# Fitting a minibinder to a bacterial calcium-binding protein

A valine sits exposed on a helix of the target, a bacterial calcium-binding protein, offering a greasy foothold amid acidic side chains.

Target sequence: MARRVDQGKTRRAHTGPKRLSTRQLNELVEDAILDAHDESEQRVGFHAVLEEHLAVPFTTTILGMSVEVEGVDFNDAEEIVAICRRGRHRQLISLADLPLPSPPPRGWEWVQAYRHWIRGGR

Starting binder: SNEKYKEIVREMLKLKGGFYRNFFKVAKKLSDEELEELLEAIEELYEEALKEPDSPEQRRIRRRFLVMDTIVQLVLKKRAKARRQ

Predicted starting complex, target first:
């Protein structure tokens, strides 16, 4: 049985997503973009790590409504999007803008790394 | 059989540099039907790779499989979009 990431460390598991230091984010970005040179290739690398690590489905709230995130994809502009479902309605929401729930899904750190990368690695 | 495509995957995994660029070139030359066979080969070899003990090298190899899958899906998506226009 795999050990849970938050097990035994968390005193405030439900106050929001855990914060990562700039060093931690940079290490995740370097991992995600290994062998990738331009931004298009780097975005493919991020899609691959998100597909590998981000646990789906998970529920989050957008504009006061509960939606189920079923996975990630690329939109026509080759940006990474979350595939969101509410009932029979499906919508693609930029992963950069997607609110994460509390507690966050496994692999949430890679979402934060992706956002860090979009912002220029700061 | 998909042995031709498995050999393509194995050659891509051996690359030291230019992995993304070379795999994009390979994928763009193949028809939709050939890409589906390539996806099957990627999936079969990925399942075998998952049996290996975890290590930095094995994590790097597994990542390349996922990158190849992503690239094939992008090529297919772009082709489908072009047909709708």
């Amino acid at each position: 049985m795999a050990r849970r990431v938050d097990q035994g460390k968390t005193r405030r598991a439900h106050t929001g997503p855990k914060r990562l230091s700039t060093r931690q984010l940079n290490e995740l970005v370097e991992d995600a973009i290994l062998d990738a040179h331009d931004e298009s290739e780097q975005r493919v690398g991020f899609h691959a790590v998100l597909e590998e690590h981000l646990a789906v489905p998970f529920t989050t709230t957008i504009l006061g409504m509960s939606v189920e995130v079923e996975g990630v994809d690329f939109n026509d502009a080759e940006e990474i999007v979350a595939i969101c479902r509410r009932g029979r309605h499906r919508q693609l929401i930029s992963l950069a803008d997607l609110p994460l729930p509390s507690p966050p899904p496994r692999g949430w750190e890679w979402v934060q790394a992706y956002r860090h990368w979009i912002r220029g690695g700061r | 059989s998909n042995e031709k495509y498995k050999e393509i995957v194995r050659e891509m995994l051996k690359l030291k540099g230019g992995f993304y660029r070379n795999f994009f070139k390979v994928a763009k030359k193949l028809s939709d039907e050939e890409l589906e066979e390539l996806l099957e080969a990627i999936e079969e070899l990925y399942e075998e790779a998952l049996k290996e003990p975890d290590s930095p090298e094995q994590r790097r190899i597994r990542r390349r499989f996922l990158v190849m899958d992503t690239i094939v899906q992008l090529v297919l998506k772009k082709r489908a979009k072009a047909r709708r226009q």

All structures and effects described here are computed predictions, not measurements.

Initially, binder Y20 on helix 2 and T70 and I71 on helix 4 gather around that valine, V44, while arginines and lysines along helix 4 meet the acids. Each round changes the template, the best design so far, and only improvements carry forward.

## Round 1: R63F/L74V/K81Y

Q: For binding, is R63F/L74V/K81Y an upgrade or a downgrade?

A: A large predicted downgrade. In the template, R63 forms salt bridges with target D31 and E52, L74 touches target F74, and K81 rests against target D76. The variant cannot be placed reliably. Losing arginine's charge is a plausible cause, but the changes are not separated.

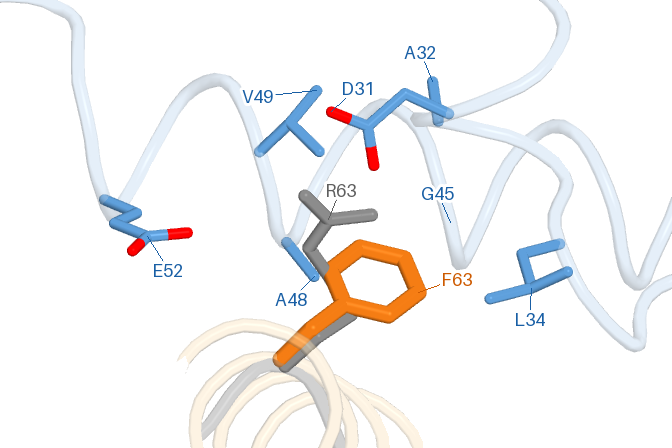
R63F, overlaid on the earlier pose near target D31 and E52, with the old side chain gray, the new orange and target residues blue. Dashes in these pictures mark polar contacts in a single prediction; the text follows the consensus of the predictions, so the two can differ.

## Round 2: G17E/Y20F/Q58M

Q: What happens to binding with G17E/Y20F/Q58M?

A: It is predicted to improve. Binder F20 keeps tyrosine's contacts with target D35, A36, E41 and V44 and adds G45, while binder F24 reaches target V44. Binder positions 17 and 58 make no lasting contact before or after. Closer ring packing may explain the gain, though it is not isolated. All three changes enter the template.

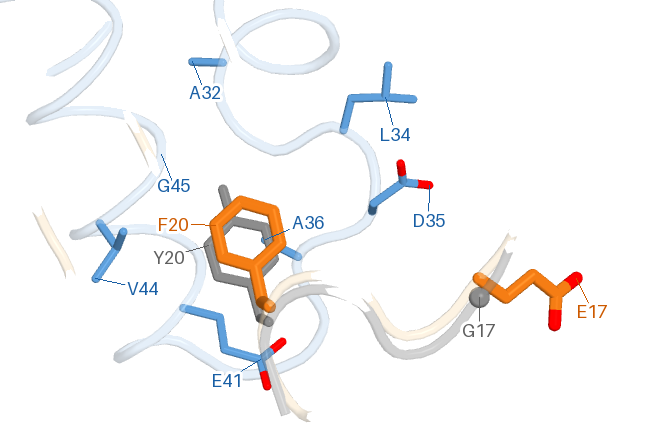
Y20F and G17E, with target D35, A36, E41, V44 and G45.

## Round 3: L74W

Q: How does L74W fare against the template?

A: Far worse, by prediction. Tryptophan keeps leucine's contact with target F74 and adds E78, but binder L66, K78 and K81 lose interactions with target A48, E78 and D76, respectively. The bulky ring probably unseats helix 4.

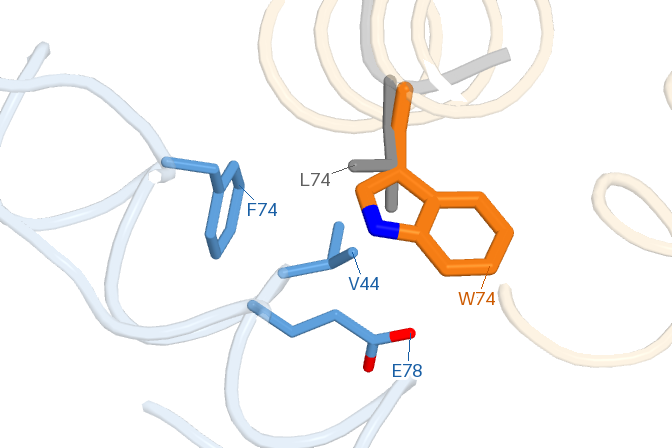
L74W beside target V44, F74 and E78.

## Round 4: F20M/R21I/R64L

Q: Would F20M/R21I/R64L be preferred for engaging the target?

A: No, the template is predicted to bind much better. Methionine lacks the ring's contact with target G45, binder position 21 stays peripheral, and leucine removes the salt bridge from R64 to target D35. New backbone hydrogen bonds from binder G18 and F19 to that aspartate apparently cannot compensate.

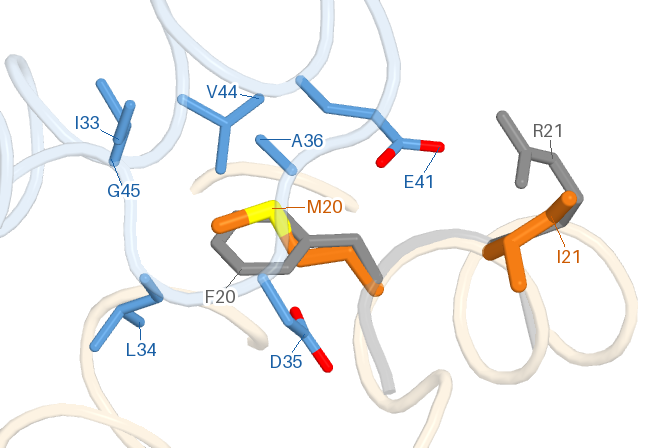
F20M and R21I near target L34, D35, E41 and V44.

## Round 5: F24W

Q: True or false: F24W boosts affinity.

A: False; predicted affinity falls sharply. On helix 2, F24 lies against target V44, which tryptophan only grazes. Binder I71 also loses that valine, and T70 loses target F74, suggesting that the larger ring disturbs neighboring packing.

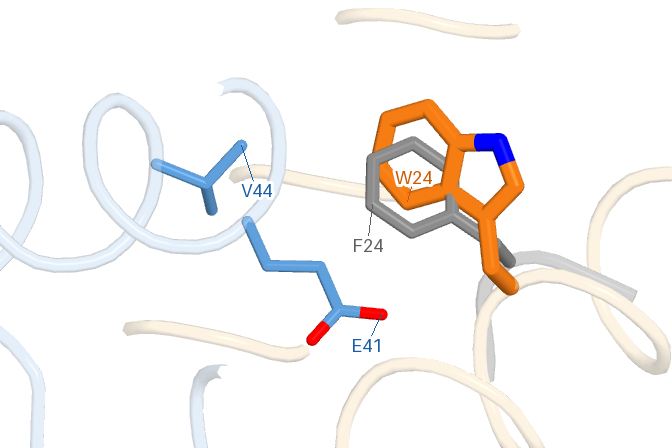
F24W with target E41 and V44.

## Round 6: R21P/L66A/K77N

Q: Does R21P/L66A/K77N leave binding unaffected?

A: No, modelled binding drops steeply. Alanine scarcely reaches target A48 and E52, which leucine covers, and asparagine gives up lysine's salt bridge to target D73. Binder T70 also loses its hydrogen bond to target H47. Position 21 makes little contact either way, but proline may strain helix 2.

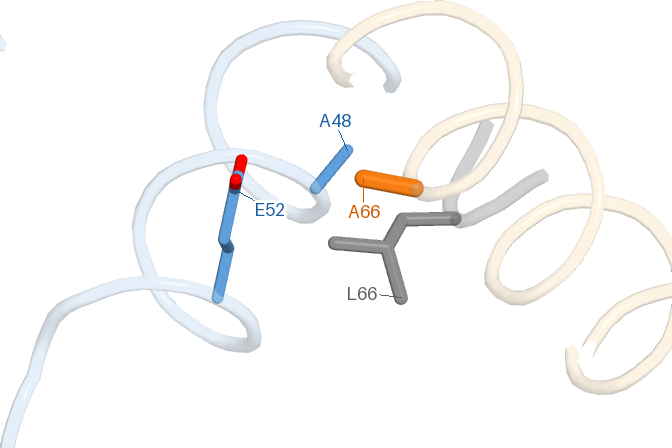
L66A opposite target A48 and E52.

## Round 7: F20Y/I71L/K78Y

Q: Is F20Y/I71L/K78Y an upgrade or a downgrade?

A: A predicted downgrade. Binder Y20 misses target G45, while L71 preserves contact with target V44. Binder Y78 replaces a salt bridge to target E78 with a hydrogen bond, and K81 leaves target D76. Less positive charge at this acidic edge may contribute.

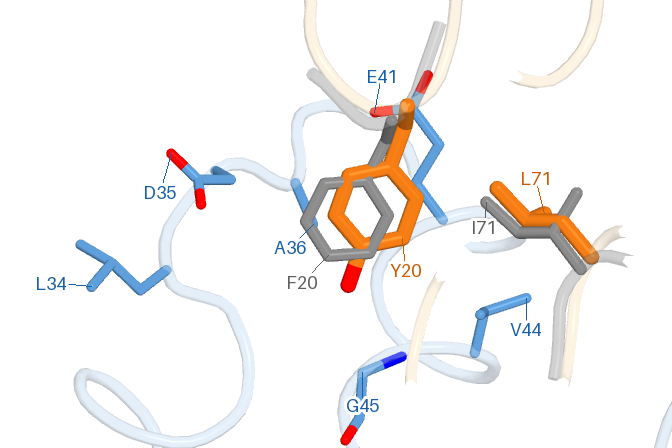
F20Y and I71L around target E41, V44 and G45.

## Round 8: L74Y

Q: What happens to binding if we choose L74Y?

A: It gets much weaker in the prediction. Tyrosine trades leucine's contact with target F74 for packing and a hydrogen bond with target E78. Binder L66 loses target A48, and R84 loses its salt bridge to target D76. Again, a large ring seems to fit poorly here.

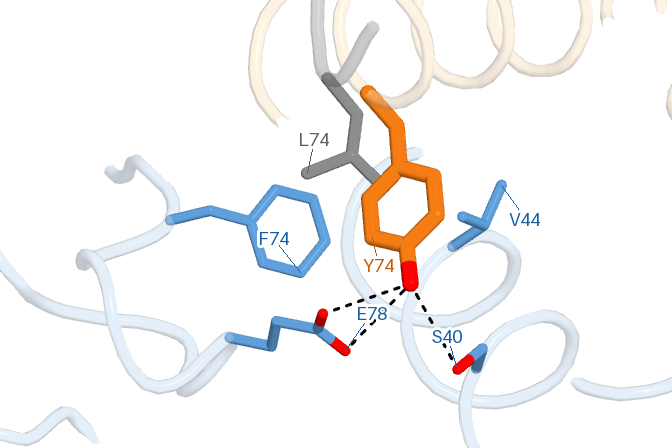
L74Y among target S40, V44, F74 and E78.

## Round 9: F20Q/L74F/K77G

Q: Briefly, how does F20Q/L74F/K77G compare with the template?

A: It is predicted to fare far worse. Glutamine hydrogen-bonds to the backbone of target E41 but abandons D35, A36 and G45. The new phenylalanine touches target F74 and E78, as tryptophan does, and glycine erases the salt bridge to target D73. Any of these could contribute.

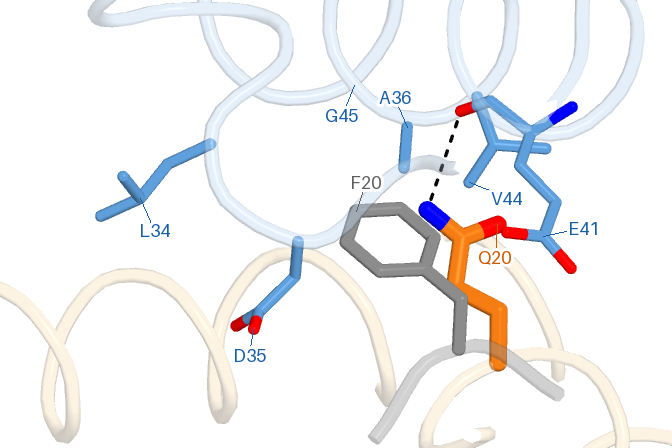
F20Q near target D35, A36, E41 and V44.

## Round 10: V67A

Q: Would V67A be preferred over the template?

A: No, the template's computed binding is far better. Both side chains merely brush target V44 and A48, so direct contacts do not explain this. Farther along helix 4, K78 loses packing against target E78 and R84 its salt bridge to target D76, so valine may help position the helix.

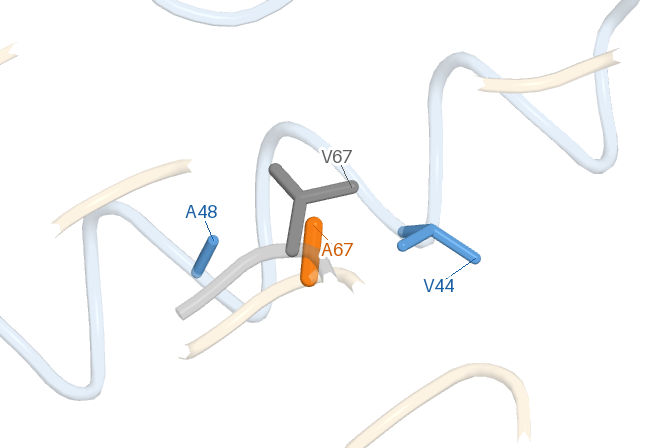
V67A facing target V44 and A48.

## Round 11: F20Y/L66I/T70V

Q: True or false: F20Y/L66I/T70V raises affinity.

A: True, predicted affinity rises. Binder Y20 keeps all of phenylalanine's partners, and I66 still covers target A48 and E52. Binder V70 retains packing against target V44 and H47 without threonine's hydrogen bond, though it and L74 lose target F74. Branched nonpolar side chains may suit this patch, but no single change can be credited. All three join the template.

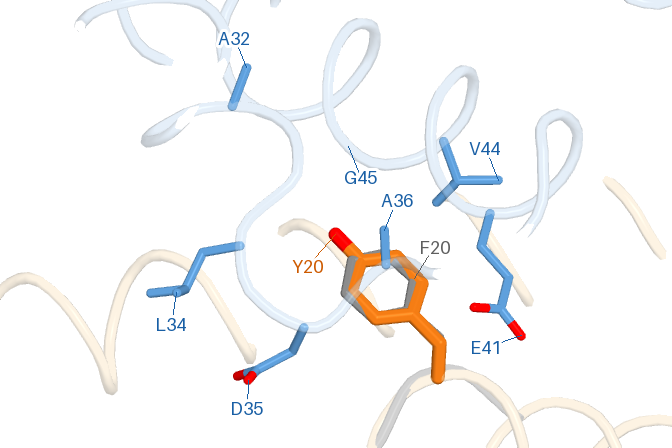
F20Y with target D35, A36, E41, V44 and G45.

## Round 12: K78R

Q: Is it true that K78R leaves binding unaffected?

A: No, binding is expected to rise. Arginine keeps the salt bridge to target E78, gives up packing against it, and adds a hydrogen bond to target S40. Its broad charged tip probably serves both partners. Binder L74 also regains target F74, and R78 carries forward.

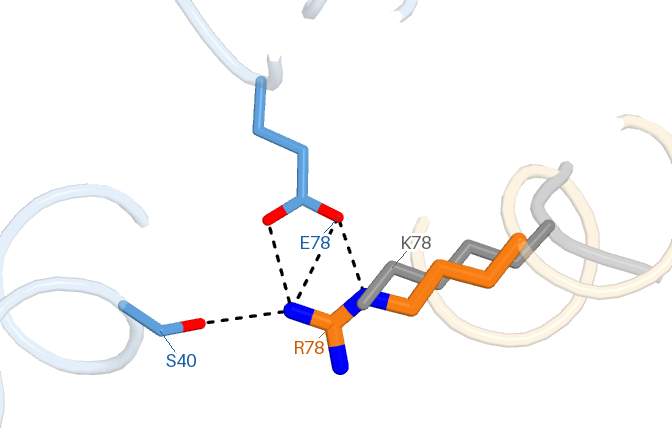
K78R with target S40 and E78.

## Round 13: Y20E/V67S/K81L

Q: Is Y20E/V67S/K81L an upgrade or a downgrade?

A: A large downgrade, as modelled. Glutamate replaces the ring with a negative charge close to target E41, probably causing repulsion. Serine, like valine, only skims target V44 and A48, while leucine forfeits lysine's hydrogen bond to the backbone of target D76. Binder K77 and R84 also lose their salt bridges.

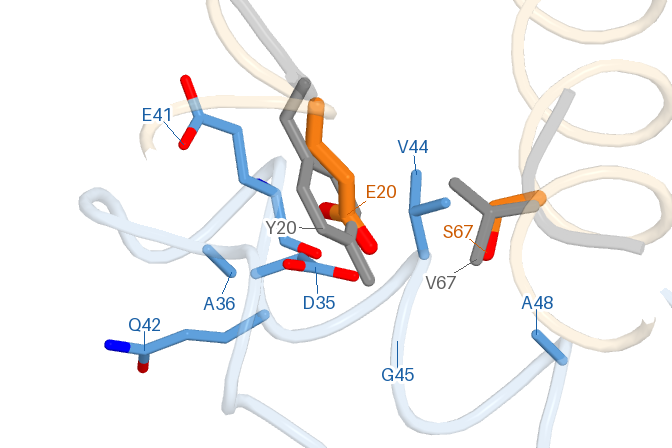
Y20E and V67S near target E41, V44 and A48.

## Round 14: L74E/R78H/K81L

Q: What does L74E/R78H/K81L do to binding?

A: Predicted binding weakens. Glutamate still touches target F74 and gains a salt bridge to target R43. However, histidine holds neither of arginine's partners, target S40 and E78, and binder L81 hardly reaches target D76. These losses seem to outweigh the new pairing.

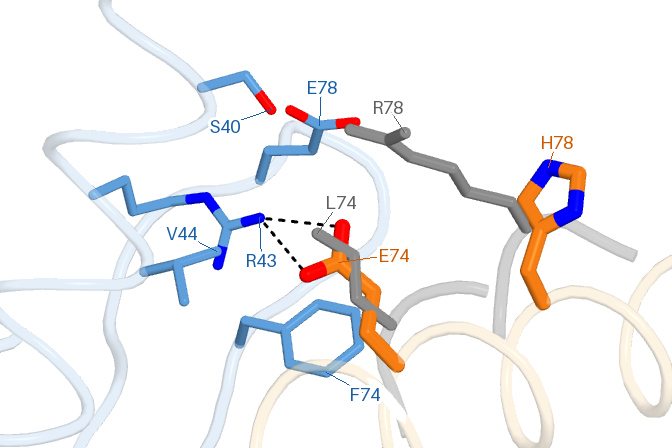
L74E and R78H with target S40, R43, F74 and E78.

## Round 15: E57K

Q: How does E57K fare compared with the template?

A: About equally, by prediction. Neither side chain at this helix 4 position steadily touches the target, which probably explains why reversing the charge matters little. The template keeps E57.

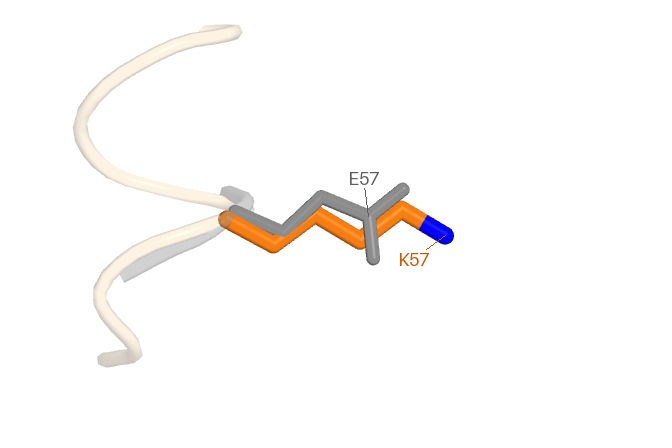
E57K, with no target residue near enough to draw.

## Round 16: D69E

Q: Would D69E be preferred for engaging the target?

A: No; predicted binding is about the same. Either acid sits on helix 4 near target E51, so any repulsion presumably persists. The template keeps D69.

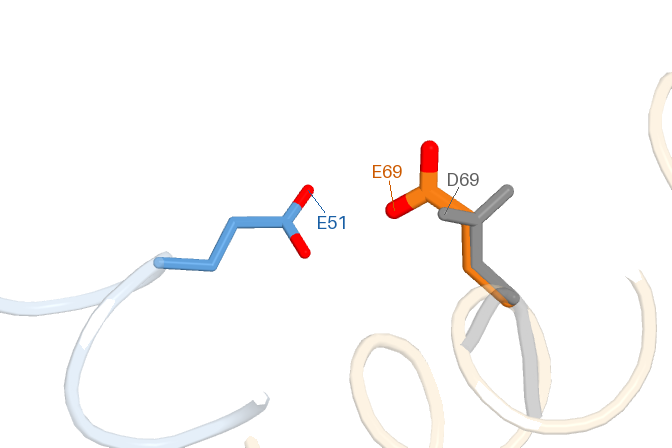
D69E beside target E51.

## Round 17: Y20W/R63K/R78W

Q: True or false: Y20W/R63K/R78W boosts affinity.

A: False; computed affinity drops greatly. The changes enlarge the ring against target V44, shorten the side chain linking target D31 and E52, and remove the charge facing target E78. No dependable bound arrangement emerges, so the new contacts and the cause remain unknown.

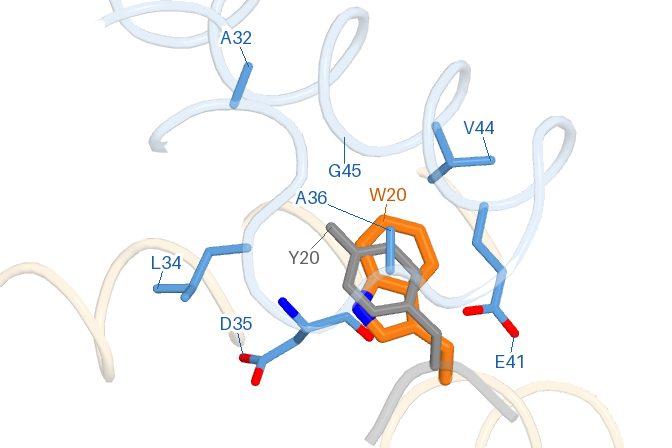
Y20W with target D35, A36, E41 and V44.

## The resulting design

The best design comes from round 12 and is predicted to bind far better than the start. It carries G17E/Q58M/L66I/T70V/K78R, with position 20 back to tyrosine.

Final binder: SNEKYKEIVREMLKLKEGFYRNFFKVAKKLSDEELEELLEAIEELYEEALKEPDSPEMRRIRRRFIVMDVIVQLVLKRRAKARRQ

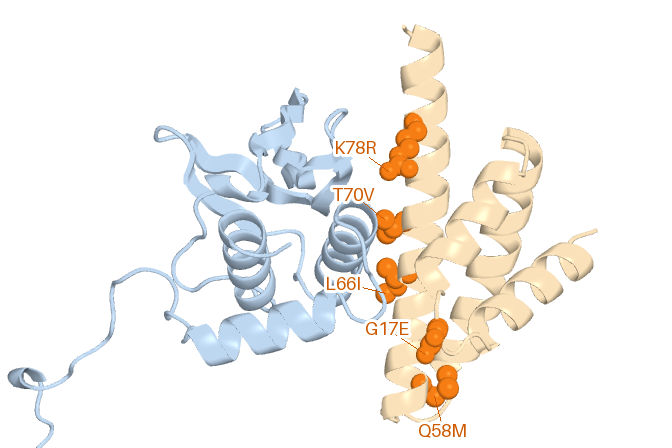
The final complex, with the target pale blue, the binder pale orange and side chains differing from the start as orange spheres.

## What this target wants

The predictions favor a nonpolar center over target V44 and A48: tyrosine or phenylalanine at binder position 20, with I66, V70 and I71 alongside and L74 against target F74. They also favor keeping binder F24 and V67, despite their modest contacts.

Around this center, they favor positive side chains: binder R60 and R64 for target D35, R63 for target D31 and E52, K77 for target D73, R78 for target S40 and E78, and K81 and R84 for target D76.

The clearest things to avoid are tryptophan or tyrosine at binder position 74, tryptophan at 24 and alanine at 67. Less certainly, because those changes come in groups, the predictions also disfavor nonaromatic residues at 20 and removing the positive charges that meet the acidic rim.